# Recognition of a DUF960 protein by a minibinder

The target is a DUF960 domain-containing protein from Bacillaceae. Its binding site spans the N-terminal segment, a helix bearing both polar and nonpolar side chains, and the exposed edge of a β-sheet.

Target sequence: MTEKHKSRYMTKAINEELNVKLQMTLWQLMDILALKRKDKMDYLQVFDIIVSGSRLKIINKQEHPYMVEKFININGNTITKSITVWIIDDIDKQTMLFPSDY

Starting minibinder, 91 residues: QKLSNSKLKEFKLDGATFLRNDEYIIAIFMFKGKIIILLLRFRNDNGEPEIVFNYVFNEDDEDEEVELSDEEAKEAKKIGKKLIKKALKAQ

The two are predicted to dock like this:
Amino acid sequence: MTEKHKSRYMTKAINEELNVKLQMTLWQLMDILALKRKDKMDYLQVFDIIVSGSRLKIINKQEHPYMVEKFININGNTITKSITVWIIDDIDKQTMLFPSDY
Amino acid sequence: QKLSNSKLKEFKLDGATFLRNDEYIIAIFMFKGKIIILLLRFRNDNGEPEIVFNYVFNEDDEDEEVELSDEEAKEAKKIGKKLIKKALKAQ
């Protein structure tokens, strides 16, 4: 039996400008972080995505409590310039957006 | 824009943790001191299975962030695929 969880949204900018594989990666990392952090999961999750040769470094940060997790992405997700993506984790929904969308 | 969502079911097998829904399965396991996260998407845009591969490095490694070599990453990917295959058969 599949249990329901929060609905997930993205801004128009994310939909048009962020590679789908990278979008999927961030949602998957969100799931992994939520499982690990549980009640300590902050409402604002920041993902700095840094180009590192053929790989991406994805640095997740939250403020309350302060927590940082670093990931290396090896396959299929390429961007030419480092970017920042937020996921806002509201009571009933989660929204992926660029900081400029806020 | 709204995306579909399905809650991930967690289970363990052979020392690895798995998260699964109807669209993908994630294997989380240790390899050479790194936490490996391997995602298999059951059906990509071409109807084929697709692997997404990540790993976490330990922040407590005070001297440097030591990345897996390309060869080590390929090995980790092989191990993760085998774990996922076994997990899918066990379900």

In the starting complex, the binder's N-terminus runs alongside that of the target. The binder's sheet lies against the target helix, including Met24, Gln28, Asp31, Ile32 and Leu35, while its fifth strand pairs with the target backbone at Ile72 and Ile74. Acidic binder residues farther along the chain form salt bridges with target Arg55 and Lys57.

Nothing here is measured in a laboratory: all structures and effects are computed predictions. Each design is made from the best one so far, the current lead, and compared with it.

## The binder's sheet and its edges

Design 1 makes the edit Val52Thr in the binder's fifth strand, and predicted affinity increases. Valine only grazes target Thr25, Gln28 and Asn73, whereas threonine rests against target Asn75 and hydrogen bonds to it. Binder Leu3 also gains contact with target Met10. Threonine has nearly the shape of valine but replaces a methyl with a hydroxyl, which probably lets it engage this polar patch more fully. This design becomes the current lead.

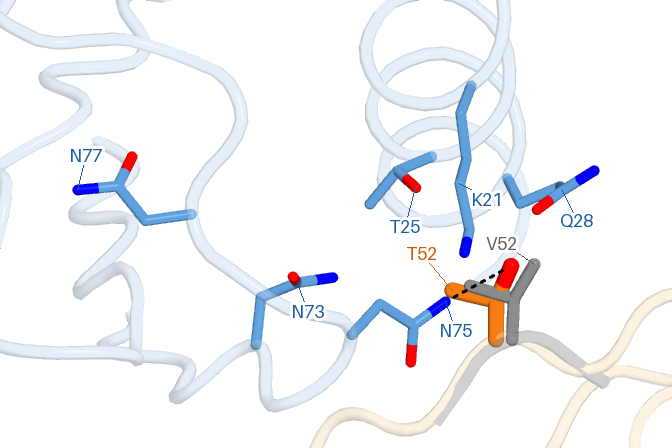
Val52Thr, with the old side chain in gray, the new one in orange and target residues, including Thr25, Asn73 and Asn75, in blue. Each close-up shows one of several predicted models, with close polar atoms joined by dashes; the text counts only contacts that most of the models share.

Design 2, with Ile37Val in the fourth strand, is predicted to bind more weakly. Isoleucine reaches both Ile32 on the target helix and Phe71 on the target's edge strand, but valine reaches only Ile32. Binder Thr52 also loses its packing against target Asn75. The missing carbon probably leaves a gap in the hydrophobic cluster that joins these parts of the site, and Ile37 stays.

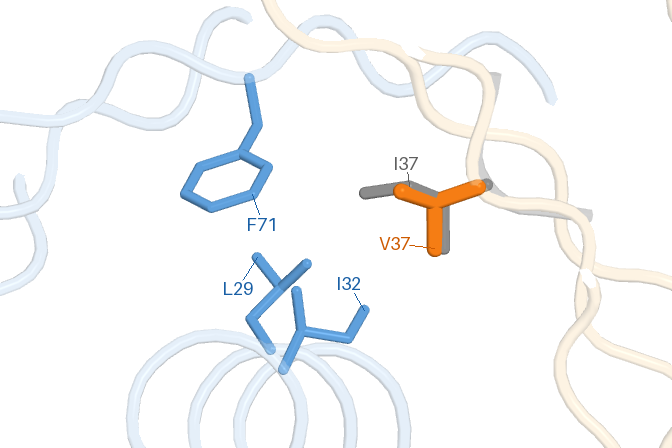
Ile37Val beside target Leu29, Ile32 and Phe71.

Design 3 combines Ser6Thr + Leu8Thr + Val56Trp, and the predicted effect is negative. In the N-terminal loop, Thr6 loses a backbone hydrogen bond to target His5. In the first strand, Thr8 keeps neither leucine's backbone bond to target Thr2 nor its contact with Asp31. The bulky Trp56, in the fifth strand, still meets target Phe71 and trades Glu69 for Ile32 and Lys36. Binder Asn5 and Thr52 lose packing as well. A loosened N-terminal segment may explain the result, although no single edit can be blamed, and none is kept.

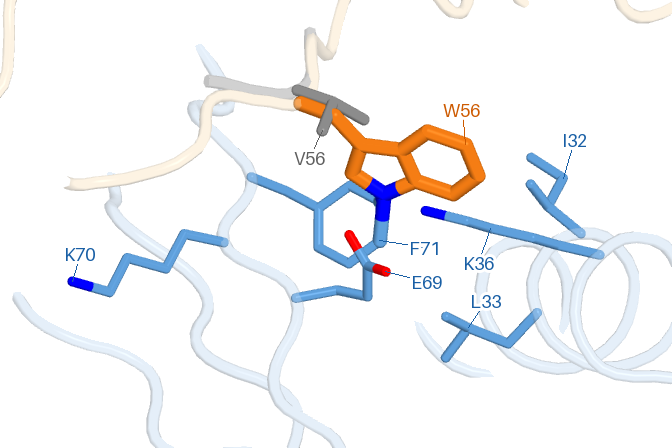
Val56Trp among target residues including Ile32, Lys36, Glu69 and Phe71.

## The helix face and the flanking loops

Design 4 introduces Glu10Val + Leu39Ser in the first and fourth strands. Predicted affinity increases greatly. Val10 lies against target Leu35, as glutamate does, but offers that nonpolar partner an uncharged surface. Ser39 replaces leucine's packing against target Gln28 with a hydrogen bond. Nearby, binder Leu19 now reaches target Asp31 and Ile32, and binder Ile28 also meets Ile32. The smaller side chains may let the sheet settle closer to the helix, though their separate contributions are unknown. Both edits enter the current lead.

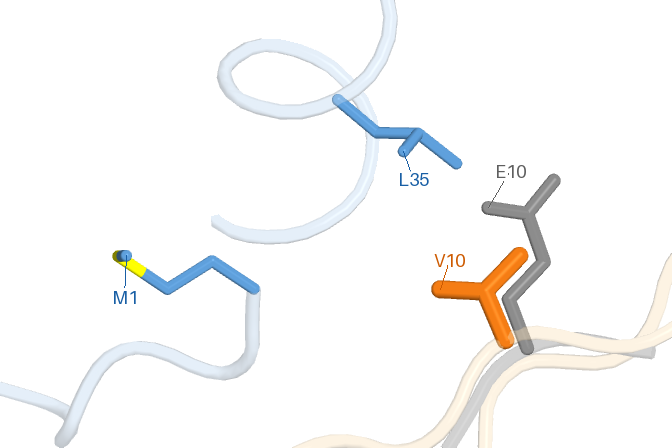
Glu10Val with target Met1 and Leu35.

Design 5, Lys7Asn + Asp45Glu + Ile51Tyr, is computed to be favorable. In the N-terminal loop, Asn7 keeps lysine's contact with target Thr2 and adds Lys4. The other positions retain their partners: loop residue 45 touches target Val20, and fifth-strand residue 51 keeps a backbone hydrogen bond to target Lys21. Binder Tyr24 gains contact with target Met24. Removing a positive charge beside target Lys4 may help, but that edit is not tested alone. All three are carried forward.

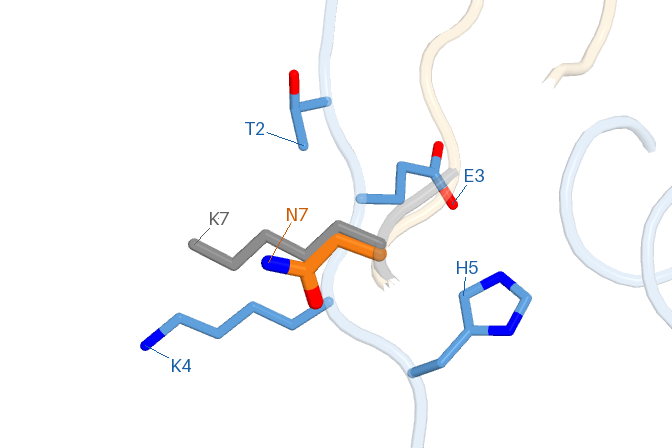
Lys7Asn alongside target Thr2, Glu3, Lys4 and His5.

Design 6 carries Ile26Leu + Thr52Glu + Glu59Tyr, a combination predicted to destabilize the complex. Leu26, in the third strand, preserves the contacts with target Gln28 and Ile32, and loop residue 59 remains at the fringe of target Lys70. Glu52 gives up target Asn75 while forming hydrogen bonds to Thr25 and Asn73. Binder Glu50 exchanges packing against target Lys21 for a salt bridge, and binder Leu19 and Tyr24 part from target Leu35 and Met24, respectively. The new polar bonds, which must compete with water, may not repay the lost packing. The current lead stands.

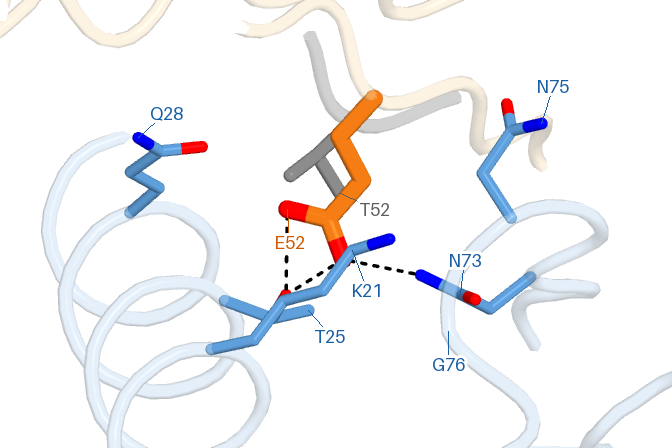
Thr52Glu amid target residues including Lys21, Thr25, Asn73 and Asn75.

In design 7, Lys2His + Leu8Lys + Thr52Tyr leaves predicted affinity about the same. His2 stays against target Tyr9 and adds a hydrogen bond to Ser7. Lys8 keeps the backbone pairing with target Glu3 and forms a salt bridge with Asp31, but it also approaches the like charge of target Arg8. Tyr52 shifts from target Thr25 and Asn75 to Lys21, Met24 and Gln28. Among other changes, binder Ser4 gains backbone pairing with target Arg8, while binder Leu19 loses target Ile32 and Leu35. Gains and losses plausibly cancel, and the edits are not retained.

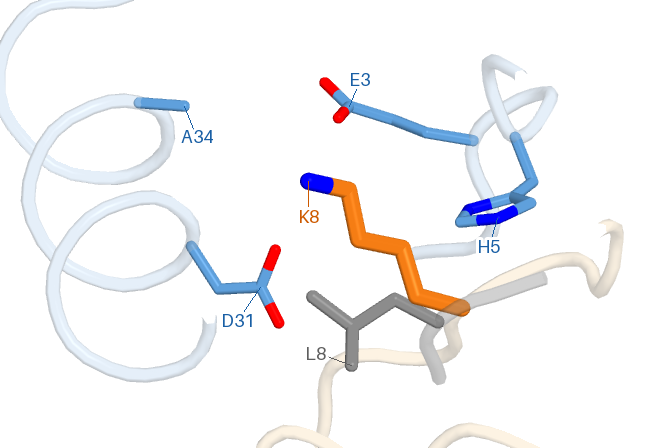
Leu8Lys near target Glu3, His5, Asp31 and Ala34.

## The target's edge strand and central helix

Design 8 places Phe57Val in the loop after the fifth strand, with essentially no predicted effect. Valine loses the ring's contact with target Lys57, keeps Lys70 and Ile72, and adds Phe71. The main-chain hydrogen bond with target Lys70 persists, suggesting that backbone pairing matters more here than an aromatic side chain. The current lead keeps Phe57.

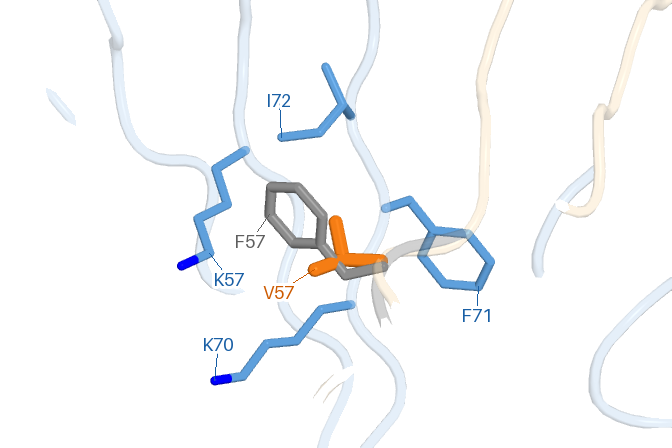
Phe57Val beside target Lys57, Lys70, Phe71 and Ile72.

With Ile26Tyr in the third strand, design 9 is predicted to bind more weakly. Isoleucine touches target Gln28 and Ile32. Tyrosine keeps Gln28 but leaves Ile32 for Asp31, to which it hydrogen bonds. Its neighbors also lose partners: binder Val10 separates from target Leu35, and binder Leu19 from target Asp31 and Ile32. The large ring probably props the sheet away from the helix, at a cost the hydrogen bond cannot cover. Ile26 is retained.

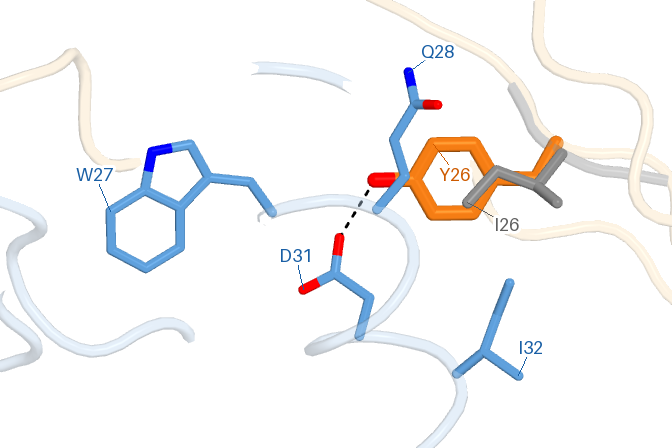
Ile26Tyr facing target Trp27, Gln28, Asp31 and Ile32.

Design 10 makes the edit Tyr24Asn in the same strand and is computed to be roughly neutral. Tyrosine lies against target Met24 and Gln28 and hydrogen bonds to Asp31, whereas asparagine only skims Gln28. Binder Ile26 also loses target Ile32. The contacts do not explain why these losses are tolerated. The current lead is unchanged.

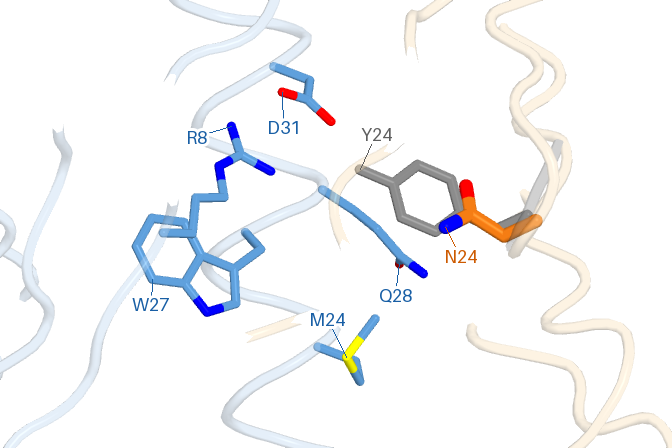
Tyr24Asn with target residues including Met24, Gln28 and Asp31.

## The paired segments on either side of the helix

For design 11, Lys9Asn in the first strand, predicted affinity holds about level. Lysine has little contact with target Met1 and Thr2, while asparagine hydrogen bonds to the Met1 backbone. Across the interface, binder Phe57 loses packing against target Lys57 and Lys70. A bond to a chain end, which is often mobile, may be worth little. The edit is not kept.

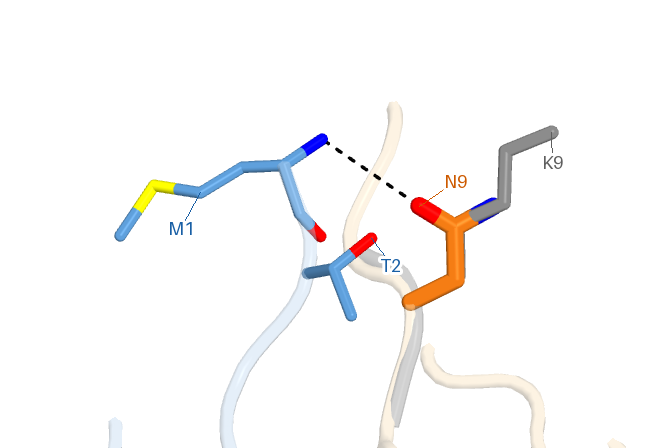
Lys9Asn next to target Met1 and Thr2.

Design 12, Asn5Lys + Thr52Ser + Asn54Phe, is computed to be unfavorable. Asn5 contacts target His5 and Arg8 and hydrogen bonds to the Lys6 backbone, but lysine merely brushes that segment. Ser52 lacks threonine's methyl group and its packing against target Thr25 and Asn75. Phe54 touches target Thr25 and Asn73 but cannot supply asparagine's hydrogen bond to Asn73. Binder Tyr51 also loses its backbone bond to target Lys21. A poorer fit along the fifth strand is a plausible cause, though the edits are not separated, and all are dropped.

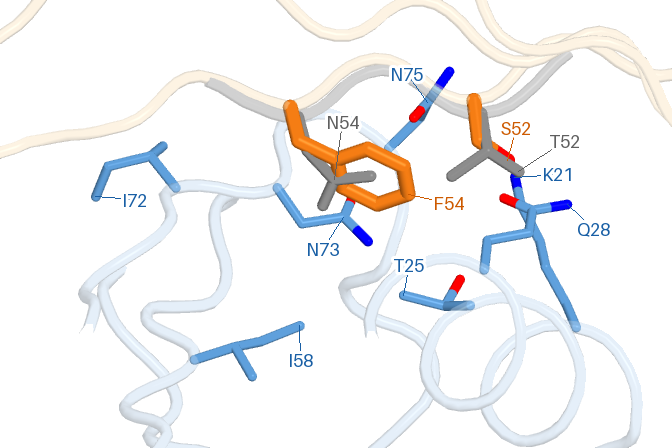
Thr52Ser + Asn54Phe near target residues including Lys21, Thr25, Asn73 and Asn75.

Design 13 combines Arg41Leu + Phe57Glu + Glu62Asp and is predicted to bind about as tightly as the current lead. Leu41, in the fourth strand, meets target Met24 as arginine does, and loop residue 62 has no lasting contact in either form. Glu57 turns the contact with target Lys57 into a salt bridge and preserves the backbone pairing with Lys70. Binder Glu50 gains a salt bridge to target Lys21, while binder Phe53 loses a backbone bond to target Asn75. The added charge pairs appear to bring little net benefit, and the edits are set aside.

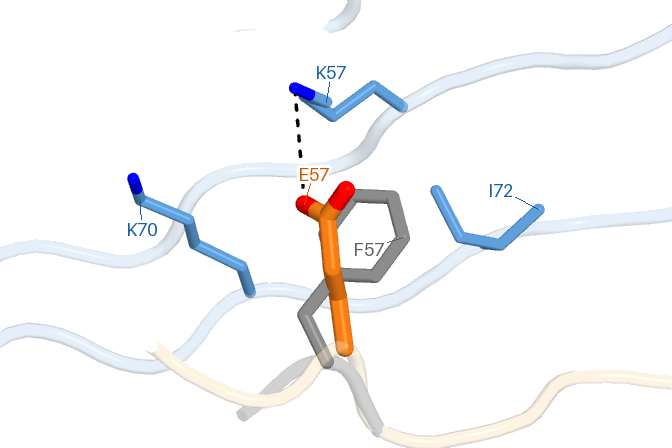
Phe57Glu with target Lys57, Lys70 and Ile72.

In design 14, Leu8Gln has no appreciable predicted effect. Glutamine maintains the first strand's backbone pairing with target Glu3 and adds a hydrogen bond to His5, but no longer touches Asp31. Binder Asn54 gains target Leu29, while binder Leu19 loses target Ile32 and Leu35. The position seems to accept a long polar side chain when the backbone stays paired. Leu8 remains in the current lead.

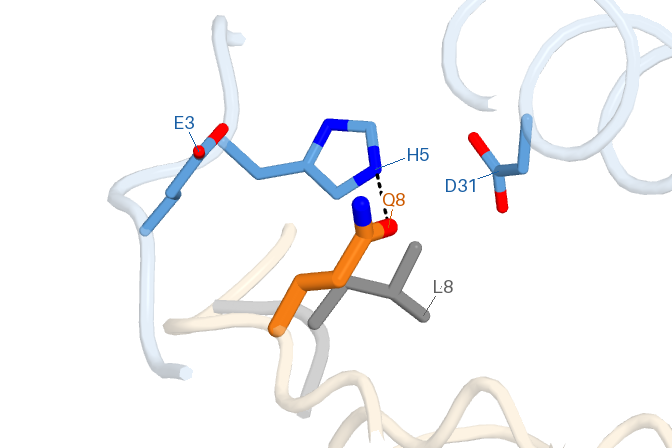
Leu8Gln beside target Glu3, His5 and Asp31.

Design 15 introduces Asn7Lys + Phe57Gln + Asp70Tyr, and the computed stability of the complex hardly changes. Lys7 keeps target Thr2 and exchanges Lys4 for His5, to which binder Asn5 gains a backbone hydrogen bond. Gln57 loses target Lys57 but stays paired with Lys70. In the binder's helix, Tyr70 forfeits the salt bridge to target Arg55. That bridge appears dispensable in this combination, and the tolerated return of Lys7 cautions against crediting design 5 to Asn7 alone. None of the edits is adopted.

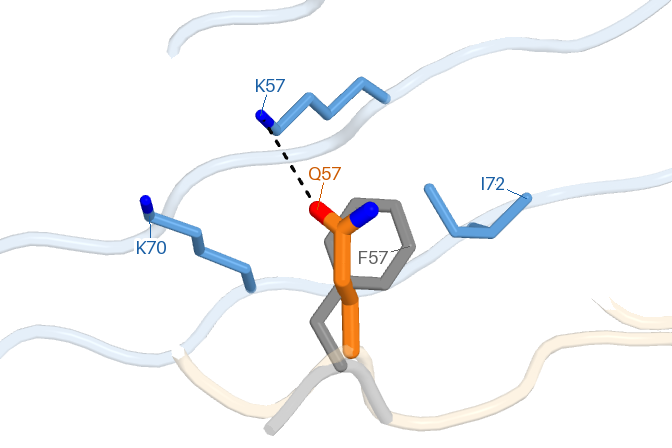
Phe57Gln near target Lys57, Lys70 and Ile72.

Design 16 pairs Asn5Ser + Ser39Gly, and the predicted effect is about neutral. Ser5 gives up asparagine's packing and its bond to the target Lys6 backbone, leaving only glancing contacts. Gly39 cannot make serine's hydrogen bond to target Gln28, although binder Tyr24 gains packing against target Asp31. Any benefit from position 39 in design 4 may therefore owe more to small size than to the hydroxyl. The current lead stands.

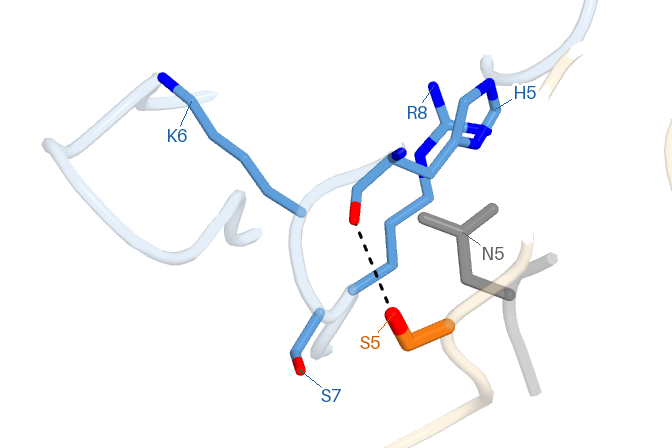
Asn5Ser alongside target His5, Lys6, Ser7 and Arg8.

## The interface as a whole

The best of the series is design 5, which differs from the start by Lys7Asn + Glu10Val + Leu39Ser + Asp45Glu + Ile51Tyr + Val52Thr. It is predicted to bind far more tightly than the starting binder, and its interface is modelled with confidence.

Final sequence: QKLSNSNLKVFKLDGATFLRNDEYIIAIFMFKGKIIILSLRFRNENGEPEYTFNYVFNEDDEDEEVELSDEEAKEAKKIGKKLIKKALKAQ

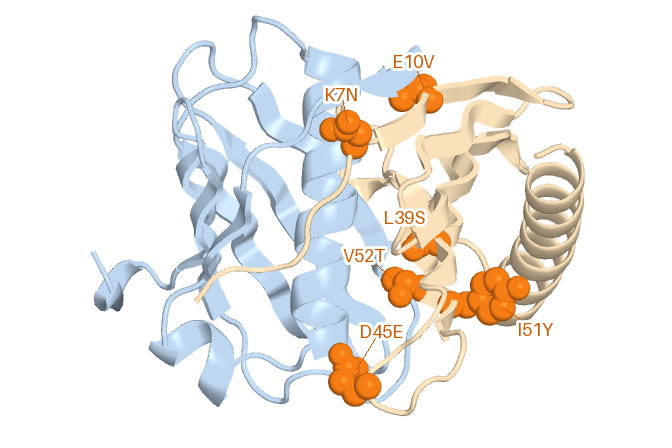
The whole final complex, with the target in pale blue, the binder in pale orange and the side chains that differ from the start as orange spheres.

The predictions favor a compact aliphatic surface against target Ile32, Leu35 and Phe71, supplied by binder Val10, Leu19, Ile26, Ile28, Ile37 and Val56. Size matters in both directions: position 37 does better with isoleucine than with the shorter valine, and position 26 with isoleucine than with the bulkier tyrosine. The largest predicted gain comes from combining a nonpolar residue at position 10 with a small one at 39, opposite target Gln28.

On either side of this core, the predictions favor backbone pairing, both between the N-terminal segments and from binder residues 53, 55 and 57 to target Ile74, Ile72 and Lys70. The polar patch at target Asn73 and Asn75 is well matched by binder Thr52 and, on less direct evidence, Asn54. Binder positions 9, 24 and 57 tolerate the substitutions tried, and position 8 accepts glutamine. The edits to avoid are those that disrupt the paired backbones or sacrifice packing against the helix, since an extra hydrogen bond or salt bridge does not by itself ensure higher predicted affinity.